# Variants of a nanobody against the YobV WYL domain

The target was the WYL domain of YobV, an uncharacterized HTH-type transcriptional regulator from Bacillus subtilis.

Target sequence: HTEDQKTLREKISAAIDRLLTISFTYTSASGETLLRETEPYTLVCKAGHWYLYAYCLVRNDFRFFKLNRMKDLAILHQTF

Starting nanobody, numbered sequentially along the chain: EVQLLESGGGLVQPGGSLRLSCAASGFTLNRYFMSWVRQAPGKGPEWVSGISRNGGRTYYADSVKGRFTISRDNSKNTLYLQMNSLRAEDTAVYYCARLLVTSDLNPSHYRGQGTLVTVSS

The two are predicted to dock like this:
Amino acid sequence: HTEDQKTLREKISAAIDRLLTISFTYTSASGETLLRETEPYTLVCKAGHWYLYAYCLVRNDFRFFKLNRMKDLAILHQTF
Amino acid sequence: EVQLLESGGGLVQPGGSLRLSCAASGFTLNRYFMSWVRQAPGKGPEWVSGISRNGGRTYYADSVKGRFTISRDNSKNTLYLQMNSLRAEDTAVYYCARLLVTSDLNPSHYRGQGTLVTVSS
Repeated sequence: HTEDQKTLREKISAAIDRLLTISFTYTSASGETLLRETEPYTLVCKAGHWYLYAYCLVRNDFRFFKLNRMKDLAILHQTF
Repeated sequence: EVQLLESGGGLVQPGGSLRLSCAASGFTLNRYFMSWVRQAPGKGPEWVSGISRNGGRTYYADSVKGRFTISRDNSKNTLYLQMNSLRAEDTAVYYCARLLVTSDLNPSHYRGQGTLVTVSS
């Protein structure tokens, strides 16, 4: 849903502005689905697709996460 | 206009210590992942250390782990690098770097002019 993606972007933007970590279930391109806890830094749009650049606390590295592969976003009340 | 101004470099003997500072202006430091990058003469840039927005997570290249400490004082808009047990191979120009991410999906850094650290007996 376009409205669901808009809501997702708004929640992520709020977490970025508030310096808060977020969690979400993420399905990678290979089809693997895992819960991610991340420190979100920047939302960008490329070719009509939205991406989050964030530090992944599971992988201990920065990654781009495609928003259309995220489910169950939660804003955590842990600052970073 | 965004500015990063590094200071605190100098000549030091092996085993010595230096503390580098980076004064940020034109932006609020606490919104950015910040790094130190160094470039030895005739070599490409080498990432040294990074720090999360509030300083709760710090990261180090293996070559400096245990000897260098990154920190930040967001109330003073300043980033620091404490360098202990310095070695000749630490000789380089050290740059304060702000993470830059744009829609080209190629993360990069905005950096200052750098401060020279020379470790020589």

Every structure and every effect on binding here was a computed prediction, presumably a sensible guess, but never a measurement.

Mutant 1. I changed the binder's asparagine 54 to glycine, tyrosine 59 to leucine and serine 103 to proline. I'd call the trio a predicted winner for binding, and it became the working design. In CDR2, Asn54 had hydrogen-bonded to target Thr79 and leaned on target Phe80, whereas Gly54 bonded to Phe80 backbone to backbone. Leu59 kept the contact with target Tyr55, and Pro103 in CDR3, like the serine, only grazed target Val44, Cys45 and Lys46. Binder Ser52 also settled against target Phe80, and binder Arg57 against target Glu39 and Tyr55. No single change could take the credit.

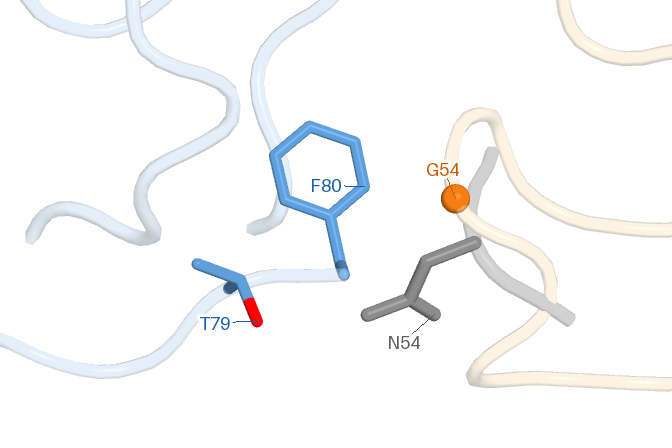
Asparagine 54 to glycine beside target Thr79 and Phe80, with the old side chain gray, the new residue orange and the target's residues blue. Dashes in these pictures mark polar contacts in a single prediction; the discussion ignores those that don't recur across predictions.

Mutant 2. With proline 103 changed to alanine, the predicted interaction was weakened, so the proline stayed. Ala103 still brushed target Cys45 and Lys46 but no longer Val44, and binder Arg53 slipped off target Phe80. Such faint contacts at position 103 explained little; perhaps proline's ring helped hold CDR3 in shape.

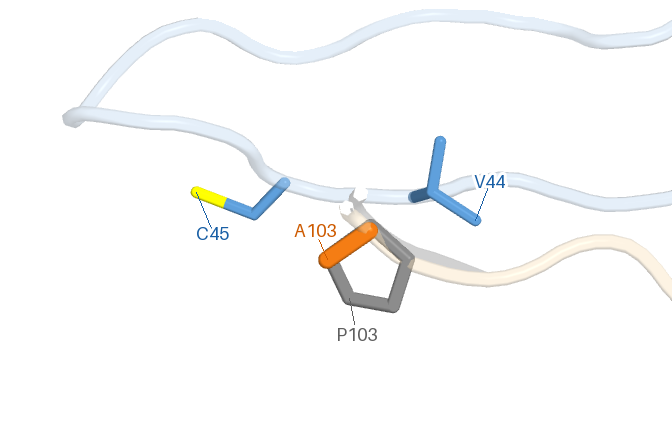
Proline 103 to alanine, with target Val44 and Cys45.

Mutant 3. Following the change of serine 108 to tyrosine, the binder was predicted to bind more strongly, and Tyr108 joined the working design. Neither residue made a lasting contact with the target from this CDR3 position. Nearby, binder Leu105 gained contact with target Val44, while binder Val101 lost target Thr42. Any benefit was presumably indirect, since the contacts gave no clear reason for it.

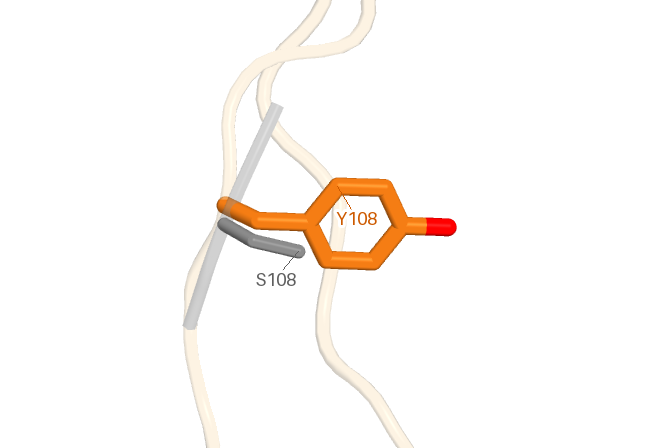
Serine 108 to tyrosine, with no target residue near enough to draw.

Mutant 4. I'd call aspartate 104 to tyrosine a loser for predicted binding, and it was set aside. Both residues only skimmed target Lys46 from CDR3, although binder Arg31 gained a hydrogen bond to the backbone of target Asp17. Losing a negative charge near the lysine may have mattered, but the contacts did not settle that.

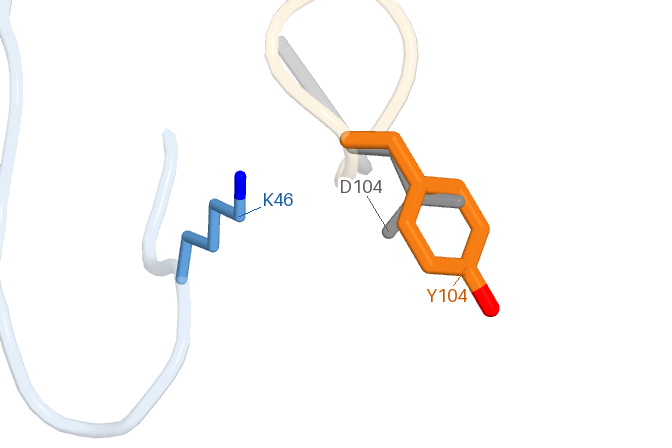
Aspartate 104 to tyrosine, beside target Lys46.

Mutant 5. In the variant combining phenylalanine 33 to valine, arginine 57 to tryptophan and leucine 105 to methionine, the modelled interaction was weakened, and none was kept. Val33 in CDR1 still touched target Tyr41 and Phe62, adding a backbone hydrogen bond to Tyr41. Met105 in CDR3 retained the leucine's target partners, Val44, Lys46, Tyr51 and Phe64. Trp57 stayed against target Tyr55, but the salt bridge to target Glu39 became a hydrogen bond. The lost charge and the lost ring at position 33 were both plausible causes, which this mutant could not separate.

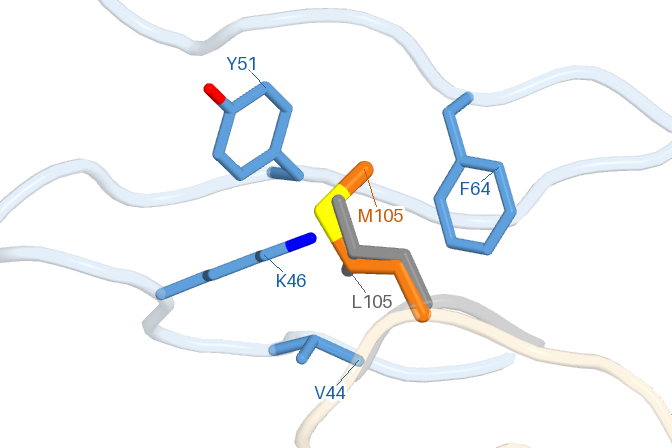
Leucine 105 to methionine, among target Val44, Lys46, Tyr51 and Phe64.

Mutant 6. After glycine 54 was changed to methionine, the binder was expected to hold the target more strongly, and this became the working design. Glycine's backbone hydrogen bond with target Phe80 gave way to a side chain lying against target Leu19 and Phe80. I inferred that a flexible, nonpolar chain suited these two hydrophobic loop residues, covering surface that glycine could not reach.

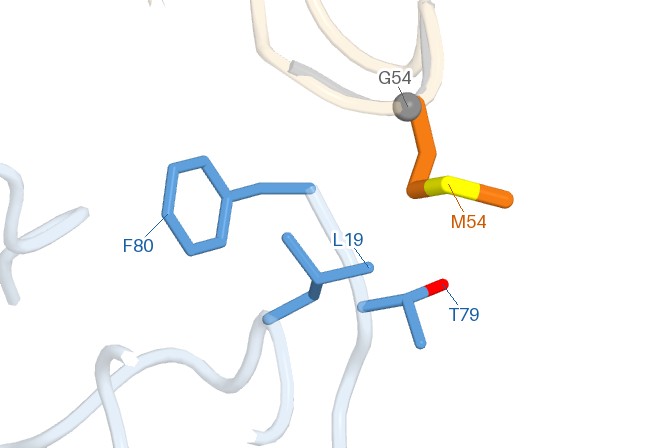
Glycine 54 to methionine, with target Leu19, Thr79 and Phe80.

Mutant 7. I'd call arginine 53 to phenylalanine, in CDR2, a predicted loser, and the arginine stayed. The ring preserved contact with target Ile16, Leu19, Tyr41 and Phe80, but could not replace arginine's hydrogen bonds to the backbone of target Ile16 and Pro40. Binder Arg31 also lost its salt bridge to target Asp17, and binder Met54 traded packing against Phe80 for a backbone bond. The site seemed to want a hydrogen-bond donor as well as bulk.

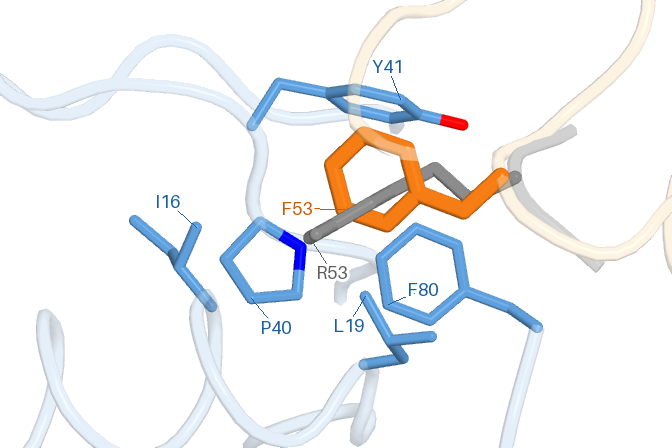
Arginine 53 to phenylalanine, among target Ile16, Leu19, Pro40, Tyr41 and Phe80.

Mutant 8. In the methionine 54 to tyrosine variant, the computed interaction was weakened, so Met54 remained. Tyrosine reached target Leu19 but not Phe80, where methionine had spanned both, and binder Leu59 came away from target Tyr55. A rigid ring probably fitted this spot less readily than a chain that could bend.

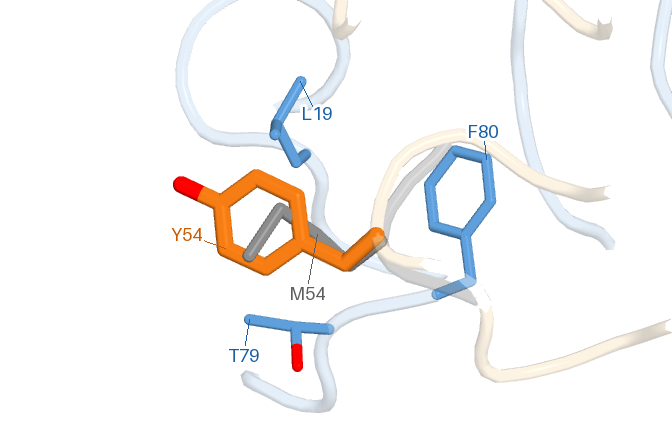
Methionine 54 to tyrosine, with target Leu19, Thr79 and Phe80.

Mutant 9. Following phenylalanine 33 to isoleucine, predicted binding was far weaker, and the change was dropped. Ile33 still met target Tyr41 and Phe62, and both it and binder Leu99 gained backbone hydrogen bonds to Tyr41. However, binder Ser52 lost its hold on target Phe80, and binder Arg31 its salt bridge. As with valine earlier, a smaller, branched side chain may have seated the binder differently against the two target rings.

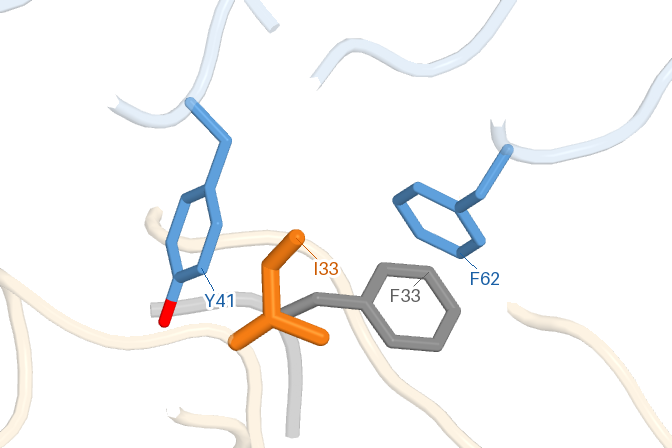
Phenylalanine 33 to isoleucine, facing target Tyr41 and Phe62.

Mutant 10. I'd call asparagine 30 to serine neutral for predicted binding, and the working design kept Asn30. Either small polar residue made only glancing contact with target Leu19, while binder Met54 gained a backbone hydrogen bond with target Phe80. This CDR1 position appeared to lie at the rim, with little at stake.

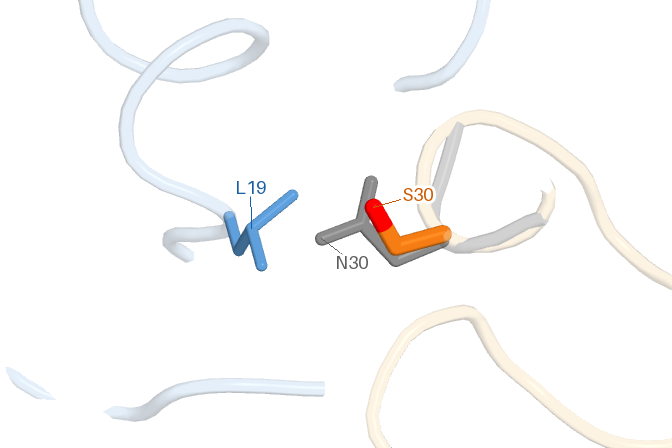
Asparagine 30 to serine, near target Leu19.

Mutant 11. With methionine 54 to glycine, leucine 59 to tyrosine and proline 107 to valine together, the predicted interaction was greatly weakened, and all were discarded. Gly54 exchanged methionine's nonpolar contacts for a backbone bond with target Phe80. Tyr59 still rested on target Tyr55, and Val107 in CDR3, like the proline, on target Tyr53 and Phe64. Binder Ser52 and Arg53 lost their hydrogen bonds to the Phe80 backbone. Removing Met54 probably contributed, given mutant 6, but the other changes' shares remained unknown.

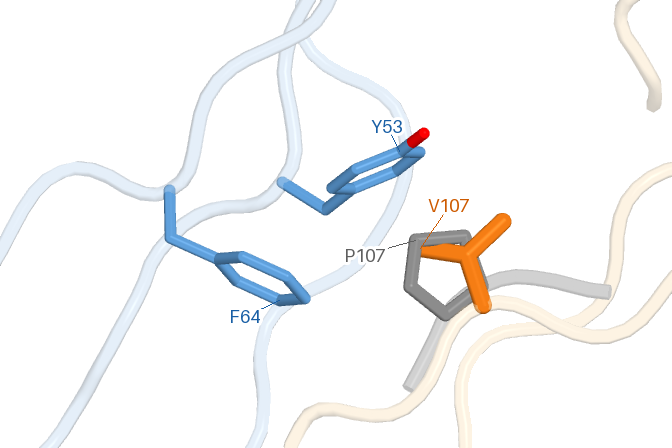
Proline 107 to valine, against target Tyr53 and Phe64.

Mutant 12. Following asparagine 30 to tyrosine, the binder was predicted to bind about as strongly as before, and the working design stood. Tyr30 lay against target Leu19, which asparagine had only brushed, and binder Met54 gained a backbone bond with target Phe80. Meanwhile, binder Arg31 lost its salt bridge to target Asp17. Either these effects cancelled or none mattered much.

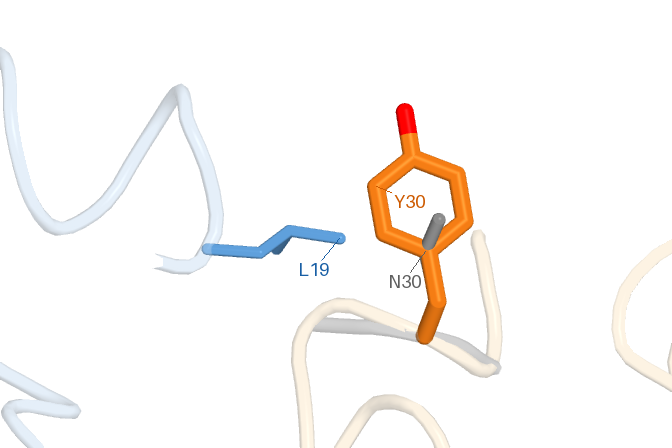
Asparagine 30 to tyrosine, beside target Leu19.

Mutant 13. I'd call the combination of methionine 54 to glycine, leucine 59 to tyrosine and proline 103 to alanine a heavy loser for predicted binding, and it went no further. Gly54 again offered a backbone bond in place of packing against target Leu19 and Phe80. Tyr59 kept contact with target Tyr55, though binder Arg57 lost it, and Ala103 stayed at the fringe of the interface. Gly54 and Ala103 had each fared worse in single comparisons, so their costs may have added up; Tyr59 was never tested alone.

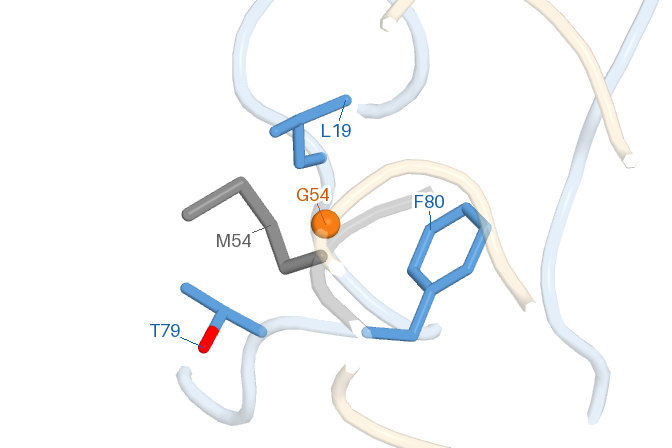
Methionine 54 to glycine, with target Leu19, Thr79 and Phe80.

Mutant 14. In the arginine 57 to glutamine variant, the modelled interaction was much weaker, so Arg57 was retained. Arginine had lain along target Glu39 and Tyr55 and formed a salt bridge with the glutamate. With glutamine, the binder could not be placed reliably, leaving no new contacts to interpret. A need for positive charge here would fit both this result and the earlier mutant containing Trp57.

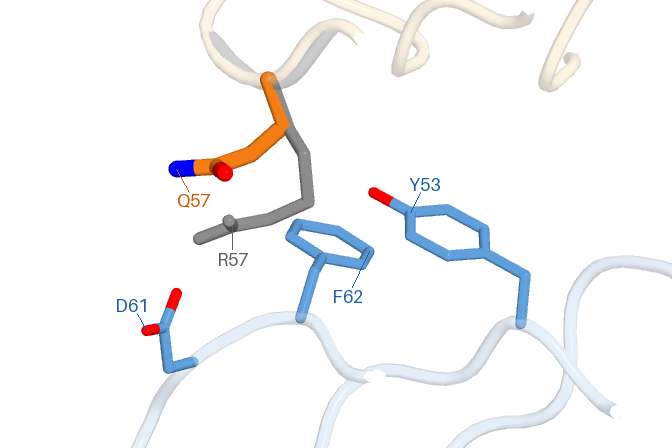
Arginine 57 to glutamine, with the old binder laid onto the new pose and target Tyr53, Asp61 and Phe62 drawn.

Mutant 15. After methionine 54 was changed to aspartate, the binder was expected to bind far more weakly, and methionine stayed. The predicted arrangement was too uncertain to show what replaced the contacts with target Leu19 and Phe80. A short, charged side chain is costly to remove from water, and presumably suited that hydrophobic patch poorly.

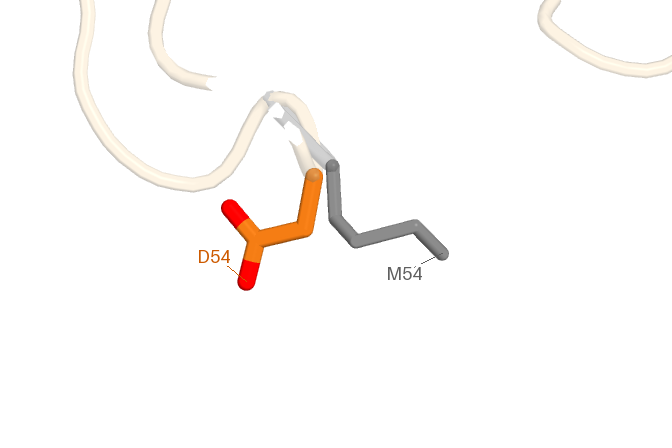
Methionine 54 to aspartate, with the old binder laid onto the new pose and no target residue near enough to draw.

Mutant 16. I'd call arginine 31 to lysine neutral for predicted binding, and it was not carried forward. Arginine's salt bridge from CDR1 to target Asp17 disappeared, leaving lysine just grazing target Tyr41, while binder Met54 gained a backbone bond with target Phe80. As in mutant 12, that salt bridge looked dispensable, or at least easily offset.

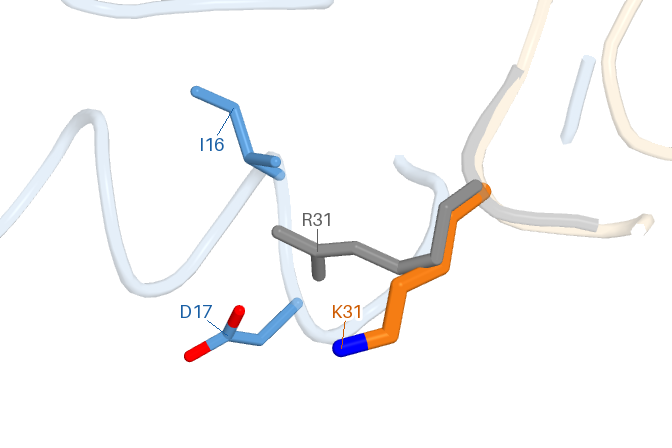
Arginine 31 to lysine, with target Ile16 and Asp17.

The best design overall was mutant 6, which differed from the start by carrying Met54, Leu59, Pro103 and Tyr108. Its predicted binding was far better than the starting nanobody's, and its interface was modelled with confidence.

Final sequence: EVQLLESGGGLVQPGGSLRLSCAASGFTLNRYFMSWVRQAPGKGPEWVSGISRMGGRTLYADSVKGRFTISRDNSKNTLYLQMNSLRAEDTAVYYCARLLVTPDLNPYHYRGQGTLVTVSS

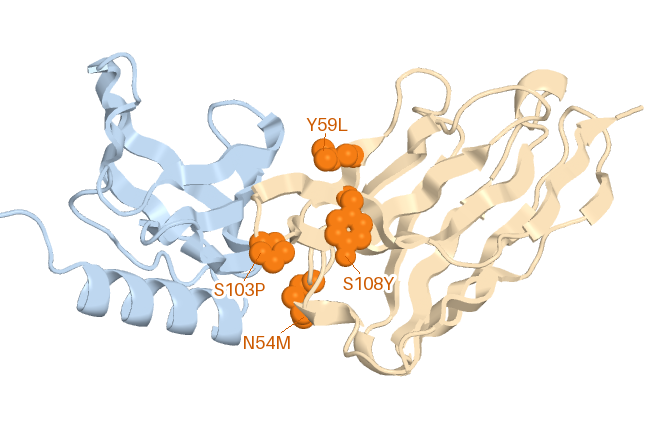
The whole final complex, with the target pale blue, the binder pale orange and the side chains that differ from the start as orange spheres.

So what did this target want from a binder? In CDR2, the predictions favored arginine at 53 to donate hydrogen bonds to the target backbone, flexible, nonpolar methionine at 54 across target Leu19 and Phe80, and arginine at 57 to pair with target Glu39. In CDR1, they favored an aromatic ring at 33 against target Tyr41 and Phe62. In CDR3, nonpolar Leu99, Val101, Leu105 and Pro107 covered the target's strands around Tyr53, Phe62 and Phe64, although none was changed alone. Binder Pro103, Asp104 and Tyr108 were preferred despite little or no direct contact, while positions 30 and 31 tolerated the changes tried. The predictions argued against a branched aliphatic residue at binder position 33, against giving up either CDR2 arginine, and against glycine, tyrosine or especially aspartate in place of Met54.